Side-chain replacements in a minibinder for single-stranded DNA-binding protein

The target is single-stranded DNA-binding protein: MINNVVLVGRLTRDPELRYTPSNVAVATFSLAVNRNFKNQAGDREADFISCIMWRQQAENFANWLKKGALVGITGRIQTRSYDNQQGQRVYVTEVVAESFQTLEKKDNSANQSSMENQMPPSFGASDPMDIPDDDLPF

The starting binder is: SNYMTPRELAEIFVIFYKFYVREHPAISKEDIQKMMEDELARYAVRYGLSPEETIAIFEELIAAQ

Folding the sequences together gives this model.
Amino acid sequence: MINNVVLVGRLTRDPELRYTPSNVAVATFSLAVNRNFKNQAGDREADFISCIMWRQQAENFANWLKKGALVGITGRIQTRSYDNQQGQRVYVTEVVAESFQTLEKKDNSANQSSMENQMPPSFGASDPMDIPDDDLPF
Amino acid sequence: SNYMTPRELAEIFVIFYKFYVREHPAISKEDIQKMMEDELARYAVRYGLSPEETIAIFEELIAAQ
């Protein structure tokens, strides 16, 4: 069934990169997504979305992006649940990110002229469409 | 379609356990652990693995922190 999410937001901290024993990369991060309106004080509040990304995209993401980076991601919602001590079902939600695109240019052109090959890939170039994911637990 | 071992599956779930502990400070570590173990048992069965062995490895790994 359809499960697809597209988010644009800023990293709240540097992504955390780890490897499984099978040498599969996993990146974890939190994305601040501004709401499409201002509150009565004139401020835009944000939603904080917990995200997980797998495989080569996770390595690229964690190596190229730092706290405050503006990024677009595509992925799917994954939920988990547990029963708390009161017997109530509690749901925890995260996004399993499948691709990303950096959406911000640096304005420091003196540093950029010799470092073009270090720019993160654009959206679509990061697409892992031909990577099977049947062996991952999520 | 590589075969998954109990240790490999448990270590993946340690990554998720640490992530949830960090991202959800209002949820007790005990509740996060129970949630992870319930999911780990279901995935162990899907991979043809012993849930009991896989959970035991997971518990050993998180206790070593």
């Amino acid at each position: 069934m359809i499960n697809n999410v597209v988010l644009v937001g800023r990293l709240t901290r540097d992504p955390e990169l780890r490897y499984t024993p099978s040498n599969v990369a996993v990146a974890t991060f939190s994305l601040a997504v501004n709401r499409n309106f201002k509150n009565q004080a004139g401020d835009r509040e944000a939603d904080f979305i917990s995200c997980i990304m797998w495989r080569q995209q996770a390595e690229n993401f964690a190596n190229w992006l730092k706290k405050g980076a503006l990024v677009g991601i595509t992925g799917r919602i994954q939920t988990r649940s547990y029963d708390n001590q009161q017997g109530q079902r509690v749901y925890v939600t995260e996004v399993v990110a499948e691709s990303f695109q950096t959406l911000e240019k640096k304005d420091n052109s003196a540093n950029q002229s010799s470092m073009e090959n270090q720019m993160p890939p654009s959206f679509g170039a990061s697409d892992p469409m031909d990577i099977p994911d049947d062996d991952l637990p999520f | 379609s590589n075969y998954m071992t109990p240790r490999e599956l448990a270590e993946i779930f340690v990554i998720f356990y640490k992530f949830y502990v960090r991202e959800h400070p209002a949820i007790s570590k005990e509740d996060i652990q129970k949630m992870m173990e319930d999911e780990l048992a279901r995935y162990a069965v899907r991979y043809g693995l012993s849930p009991e062995e896989t959970i035991a490895i997971f518990e050993e790994l998180i206790a070593a922190q």

All structures are predicted, and each outcome comes from comparing computed interfaces rather than from measurement.

Problem: Tell me if Y43E, in the binder's second helix, compromises predicted binding.

Solution: It doesn't; it greatly strengthens it in the model, and this mutant becomes the running best. The tyrosine lies against target P137, whereas the glutamate, in a shifted pose, meets target W54 and forms a salt bridge with target R76. The new charge pair probably helps, although binder E39 loses its bridge to target R80.

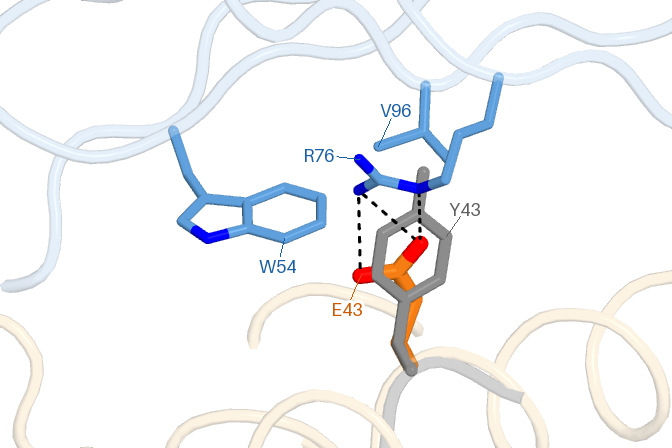
Y43E near target W54 and R76, with the old binder laid onto the new pose (old side chain gray, new orange, target residues blue). The close-ups each come from a single predicted structure, whose polar contacts are dashed; the text counts only contacts that most of the models share.

Problem: Tell me whether the second-helix mutant E39R gains or loses predicted affinity.

Solution: It loses a great deal. Binder E39 touches target E94 and V96, so a positive charge might seem a natural partner for that acid. Yet the mutant cannot be placed reliably, perhaps because arginine is too long for the space.

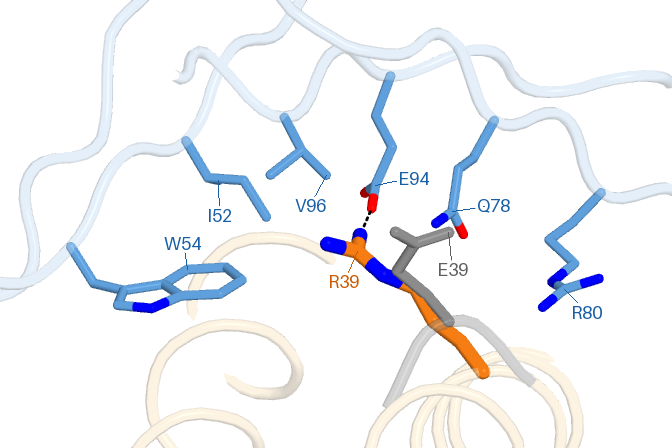
E39R with target Q78, R80, E94 and V96.

Problem: True or false: the first-helix mutant F19L is expected to outperform the running best in binding.

Solution: False, it is expected to underperform. The ring covers target T28, F29 and S50, while leucine meets target R18 instead as the pose shifts. The smaller side chain seems unable to span the same stretch of strands.

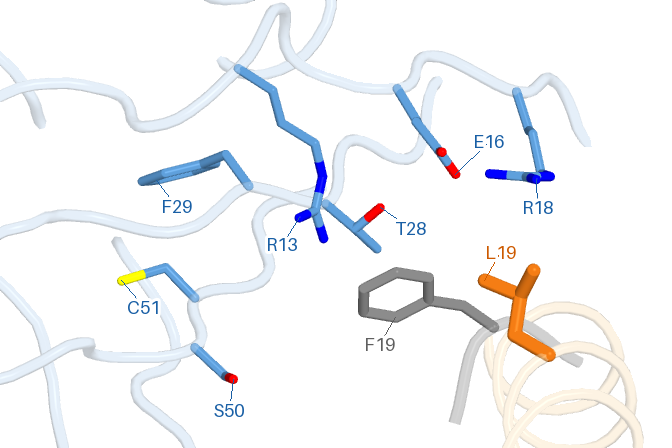
F19L with target R18, T28, F29 and S50.

Problem: For predicted binding, is E43M in the second helix an upgrade or a downgrade?

Solution: A large downgrade, with no dependable pose. Methionine could in principle rest against target W54 as glutamate does, but it cannot form the salt bridge with target R76. This suggests that the charge matters.

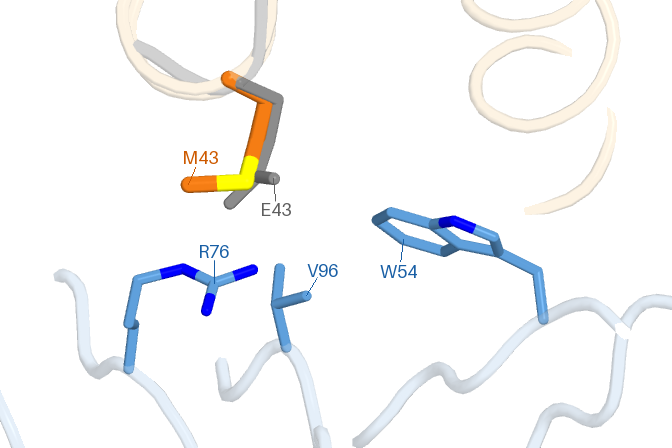
E43M laid onto the earlier pose, beside target W54 and R76.

Problem: Does I12H, in the first helix, render the binder less effective in the prediction?

Solution: Yes, far less effective. Isoleucine sits in a hydrophobic patch formed by target V24, V26 and W54. Histidine's flat, polar ring probably suits that patch poorly, and no convincing complex emerges.

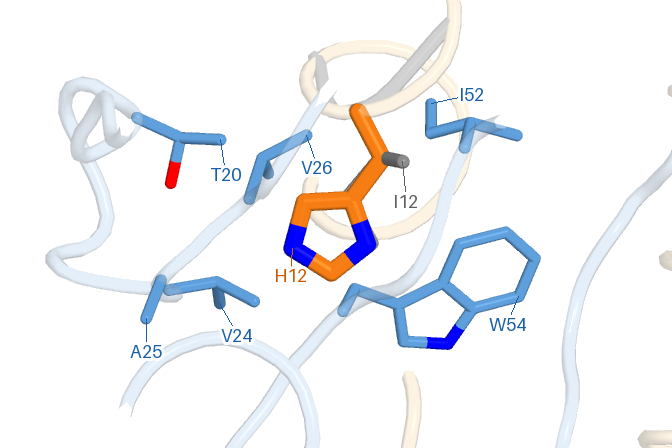
I12H laid onto the earlier pose, among target V24, V26 and W54.

Problem: Tell me if I27K, in the loop between the helices, compromises modelled binding.

Solution: Yes, modelled binding is compromised. Isoleucine touches target Y82 and V92, but lysine finds no lasting partner. Losing that nonpolar contact seems to outweigh the contacts gained elsewhere.

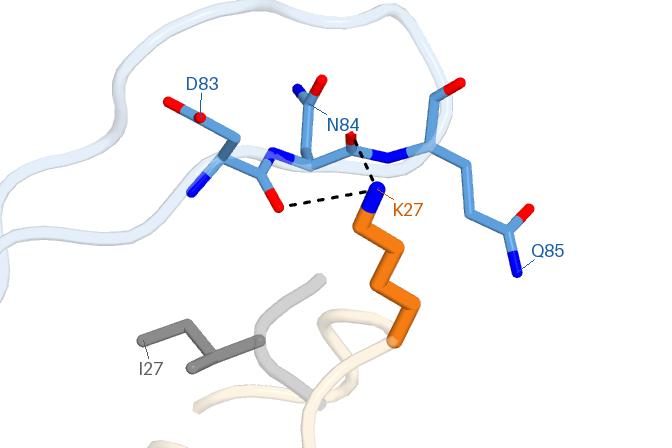
I27K near target D83, N84 and Q85, with the old binder laid onto the new pose.

Problem: Tell me whether the first-helix mutant F19Q gains or loses computed affinity.

Solution: It loses heavily. The pose shifts, and glutamine only grazes target E16 and T28. A flexible amide appears to be a poor substitute for a broad ring lying across target T28, F29 and S50.

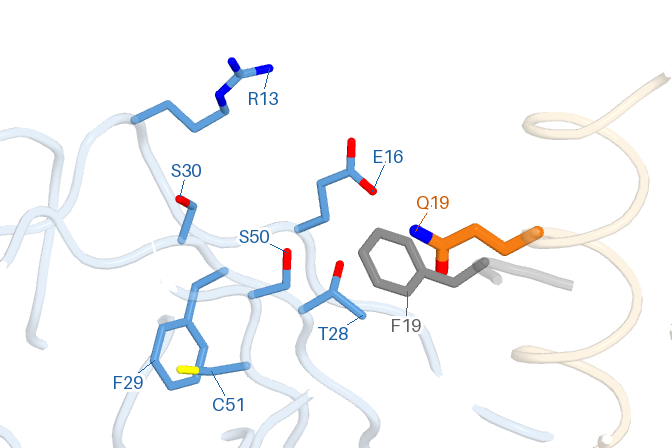
F19Q with target E16, T28, F29 and S50.

Problem: True or false: the loop mutant I27V is predicted to outperform the running best.

Solution: True, and the replacement is carried forward. Valine keeps isoleucine's contact with target Y82 and gives up the one with target V92. It remains branched and nonpolar, but the contacts do not explain the improvement.

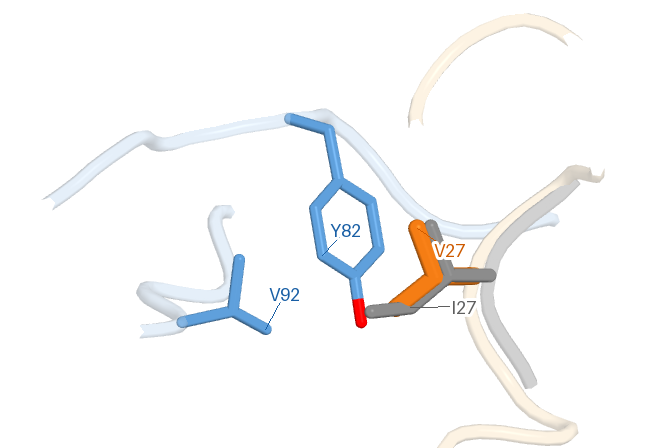
I27V with target Y82 and V92.

Problem: For modelled binding, is Y20M in the first helix an upgrade or a downgrade?

Solution: An upgrade, so it joins Y43E and I27V in the running best. Methionine stays against target S50 and E94 but lacks tyrosine's hydrogen bond to the backbone of target T93. Binder H24 and M35 now reach target V92, so the slimmer, flexible chain may let its neighbours settle closer.

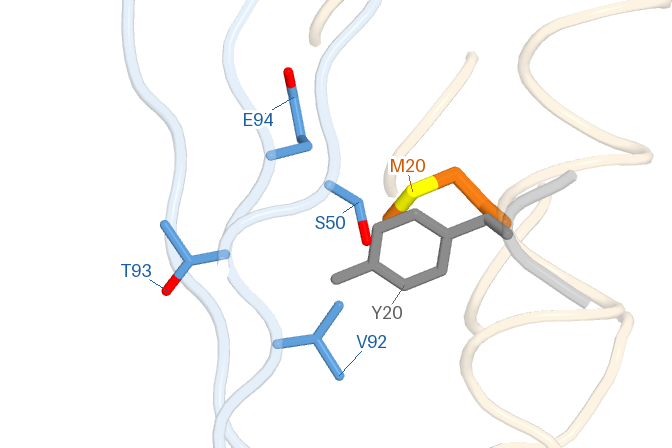
Y20M with target S50, V92, T93 and E94.

Problem: Is F19S, in the first helix, expected to make the binder less effective?

Solution: Yes, much less, and its placement becomes uncertain. Serine is probably too small and polar to cover target T28, F29 and S50 as phenylalanine does. Like leucine and glutamine, it lacks the ring's broad face.

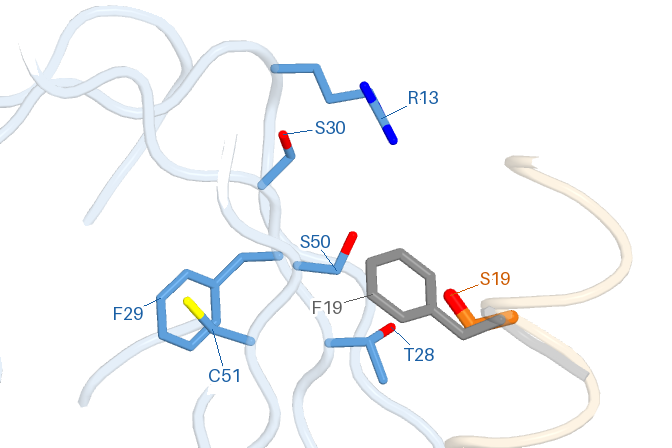
F19S laid onto the earlier pose, near target T28, F29 and S50.

Problem: Tell me if the first-helix replacement F16Y compromises predicted binding.

Solution: Yes, it does. The ring stays on target I52 but trades target E94 for W54, and binder E8 loses its salt bridge to target R55. Accommodating the added hydroxyl may disturb the surrounding fit, despite a new bridge between binder E39 and target R80.

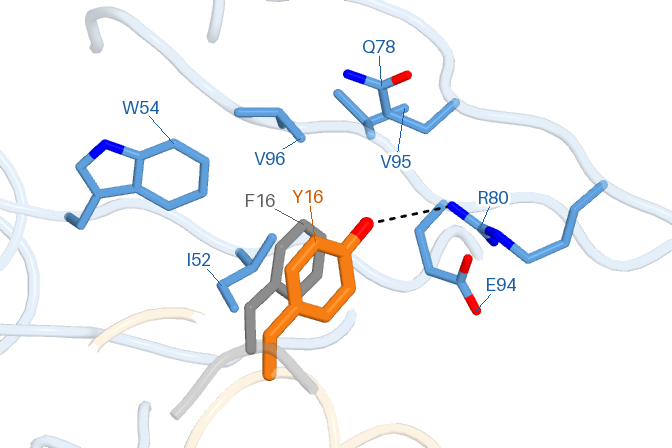
F16Y with target I52, W54 and E94.

Problem: Tell me whether the second-helix mutant E39T gains or loses predicted affinity.

Solution: Neither; it is about the same, and the running best keeps E39. Threonine removes a negative charge near target E94 and hydrogen-bonds to target Q78 and E94, but no longer touches target V96. These effects may cancel.

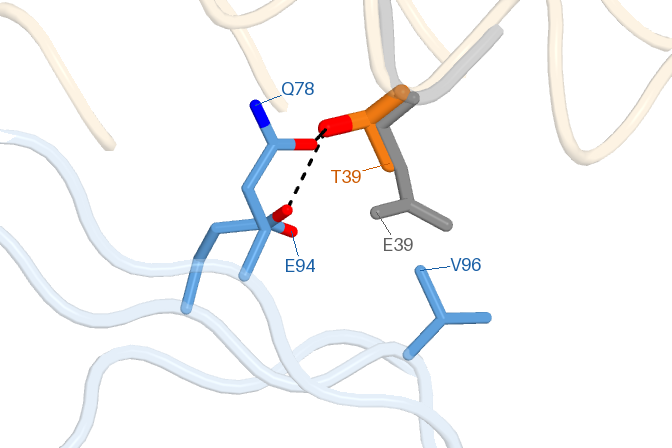
E39T with target Q78, E94 and V96.

Problem: True or false: the second-helix mutant K34Q would outperform the running best in modelled binding.

Solution: False, the two roughly tie, and K34 stays. Lysine only brushes target R80, and glutamine makes no consistent contact, so this position seems to contribute little.

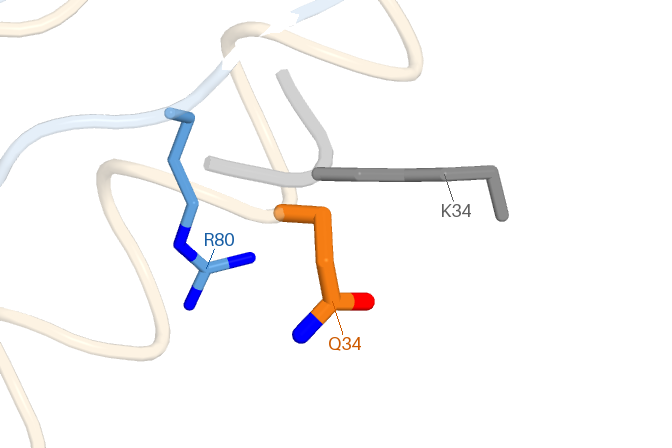
K34Q with target R80.

Problem: For computed binding, is M36R in the second helix an upgrade or a downgrade?

Solution: A steep downgrade. Methionine rests on target E94, and arginine forms a salt bridge with it. However, binder E8, F13 and F16 lose their contacts with target R55, W54 and E94, respectively. Fitting in the bulky charged group may cost more than the bridge returns.

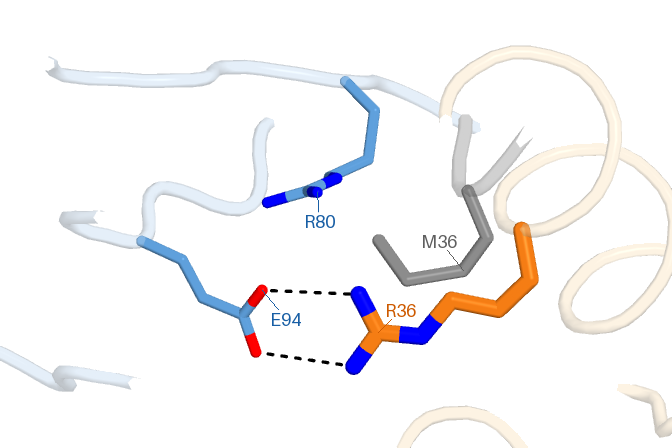
M36R with target R80 and E94.

Problem: Does I12L, in the first helix, render the binder less effective in the model?

Solution: Yes, far less effective, with no trustworthy pose. Leucine is similarly hydrophobic but branches farther from the backbone. Taken with I12H, this suggests that target V24, V26 and W54 favor isoleucine's particular shape.

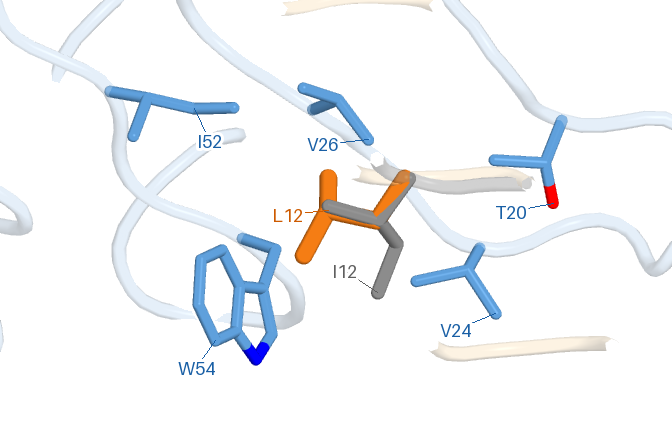
I12L laid onto the earlier pose, among target V24, V26 and W54.

Problem: Tell me if the first-helix replacement F16A compromises predicted binding.

Solution: Yes, severely, and the model cannot settle on a complex. Removing the ring that lies against target I52 and E94 probably leaves a gap that alanine's methyl group cannot fill.

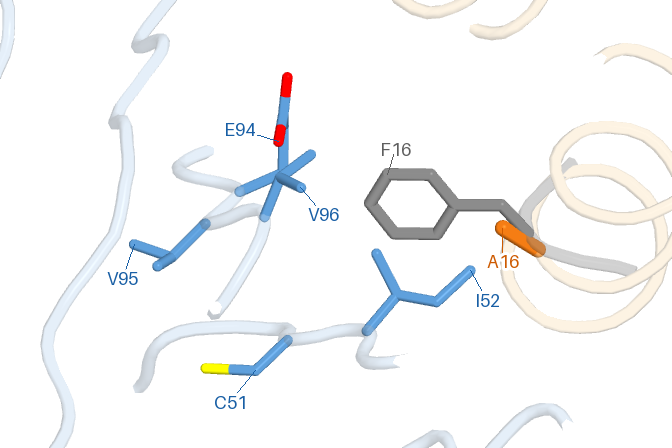
F16A laid onto the earlier pose, near target I52 and E94.

The best design overall carries Y43E, I27V and Y20M, and is predicted to bind far better than the start: SNYMTPRELAEIFVIFYKFMVREHPAVSKEDIQKMMEDELAREAVRYGLSPEETIAIFEELIAAQ

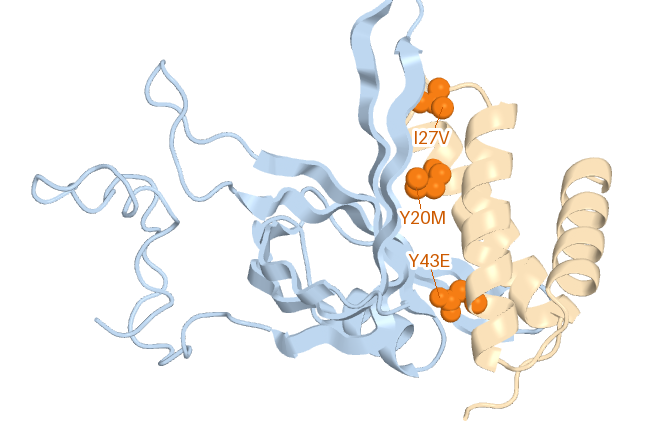
The final complex, with the target pale blue, the binder pale orange and the side chains that differ from the start as orange spheres.

Against this target, the predictions favor a closely fitted hydrophobic face on the binder's first helix: isoleucine at 12 for target V24, V26 and W54, phenylalanine at 16 for target I52, phenylalanine at 19 for target T28, F29 and S50, and methionine at 20 for target S50 and E94. They also favor a small nonpolar residue at loop position 27, against target Y82, and glutamate at 43 in the second helix, paired with target R76.

Binder position 34 tolerates glutamine, and 39 tolerates threonine. The predictions argue against reshaping binder I12, shrinking or adding polarity to F16 or F19, and putting lysine at 27. They also disfavor arginine at 36 or 39, however inviting the nearby negative charge of target E94 looks.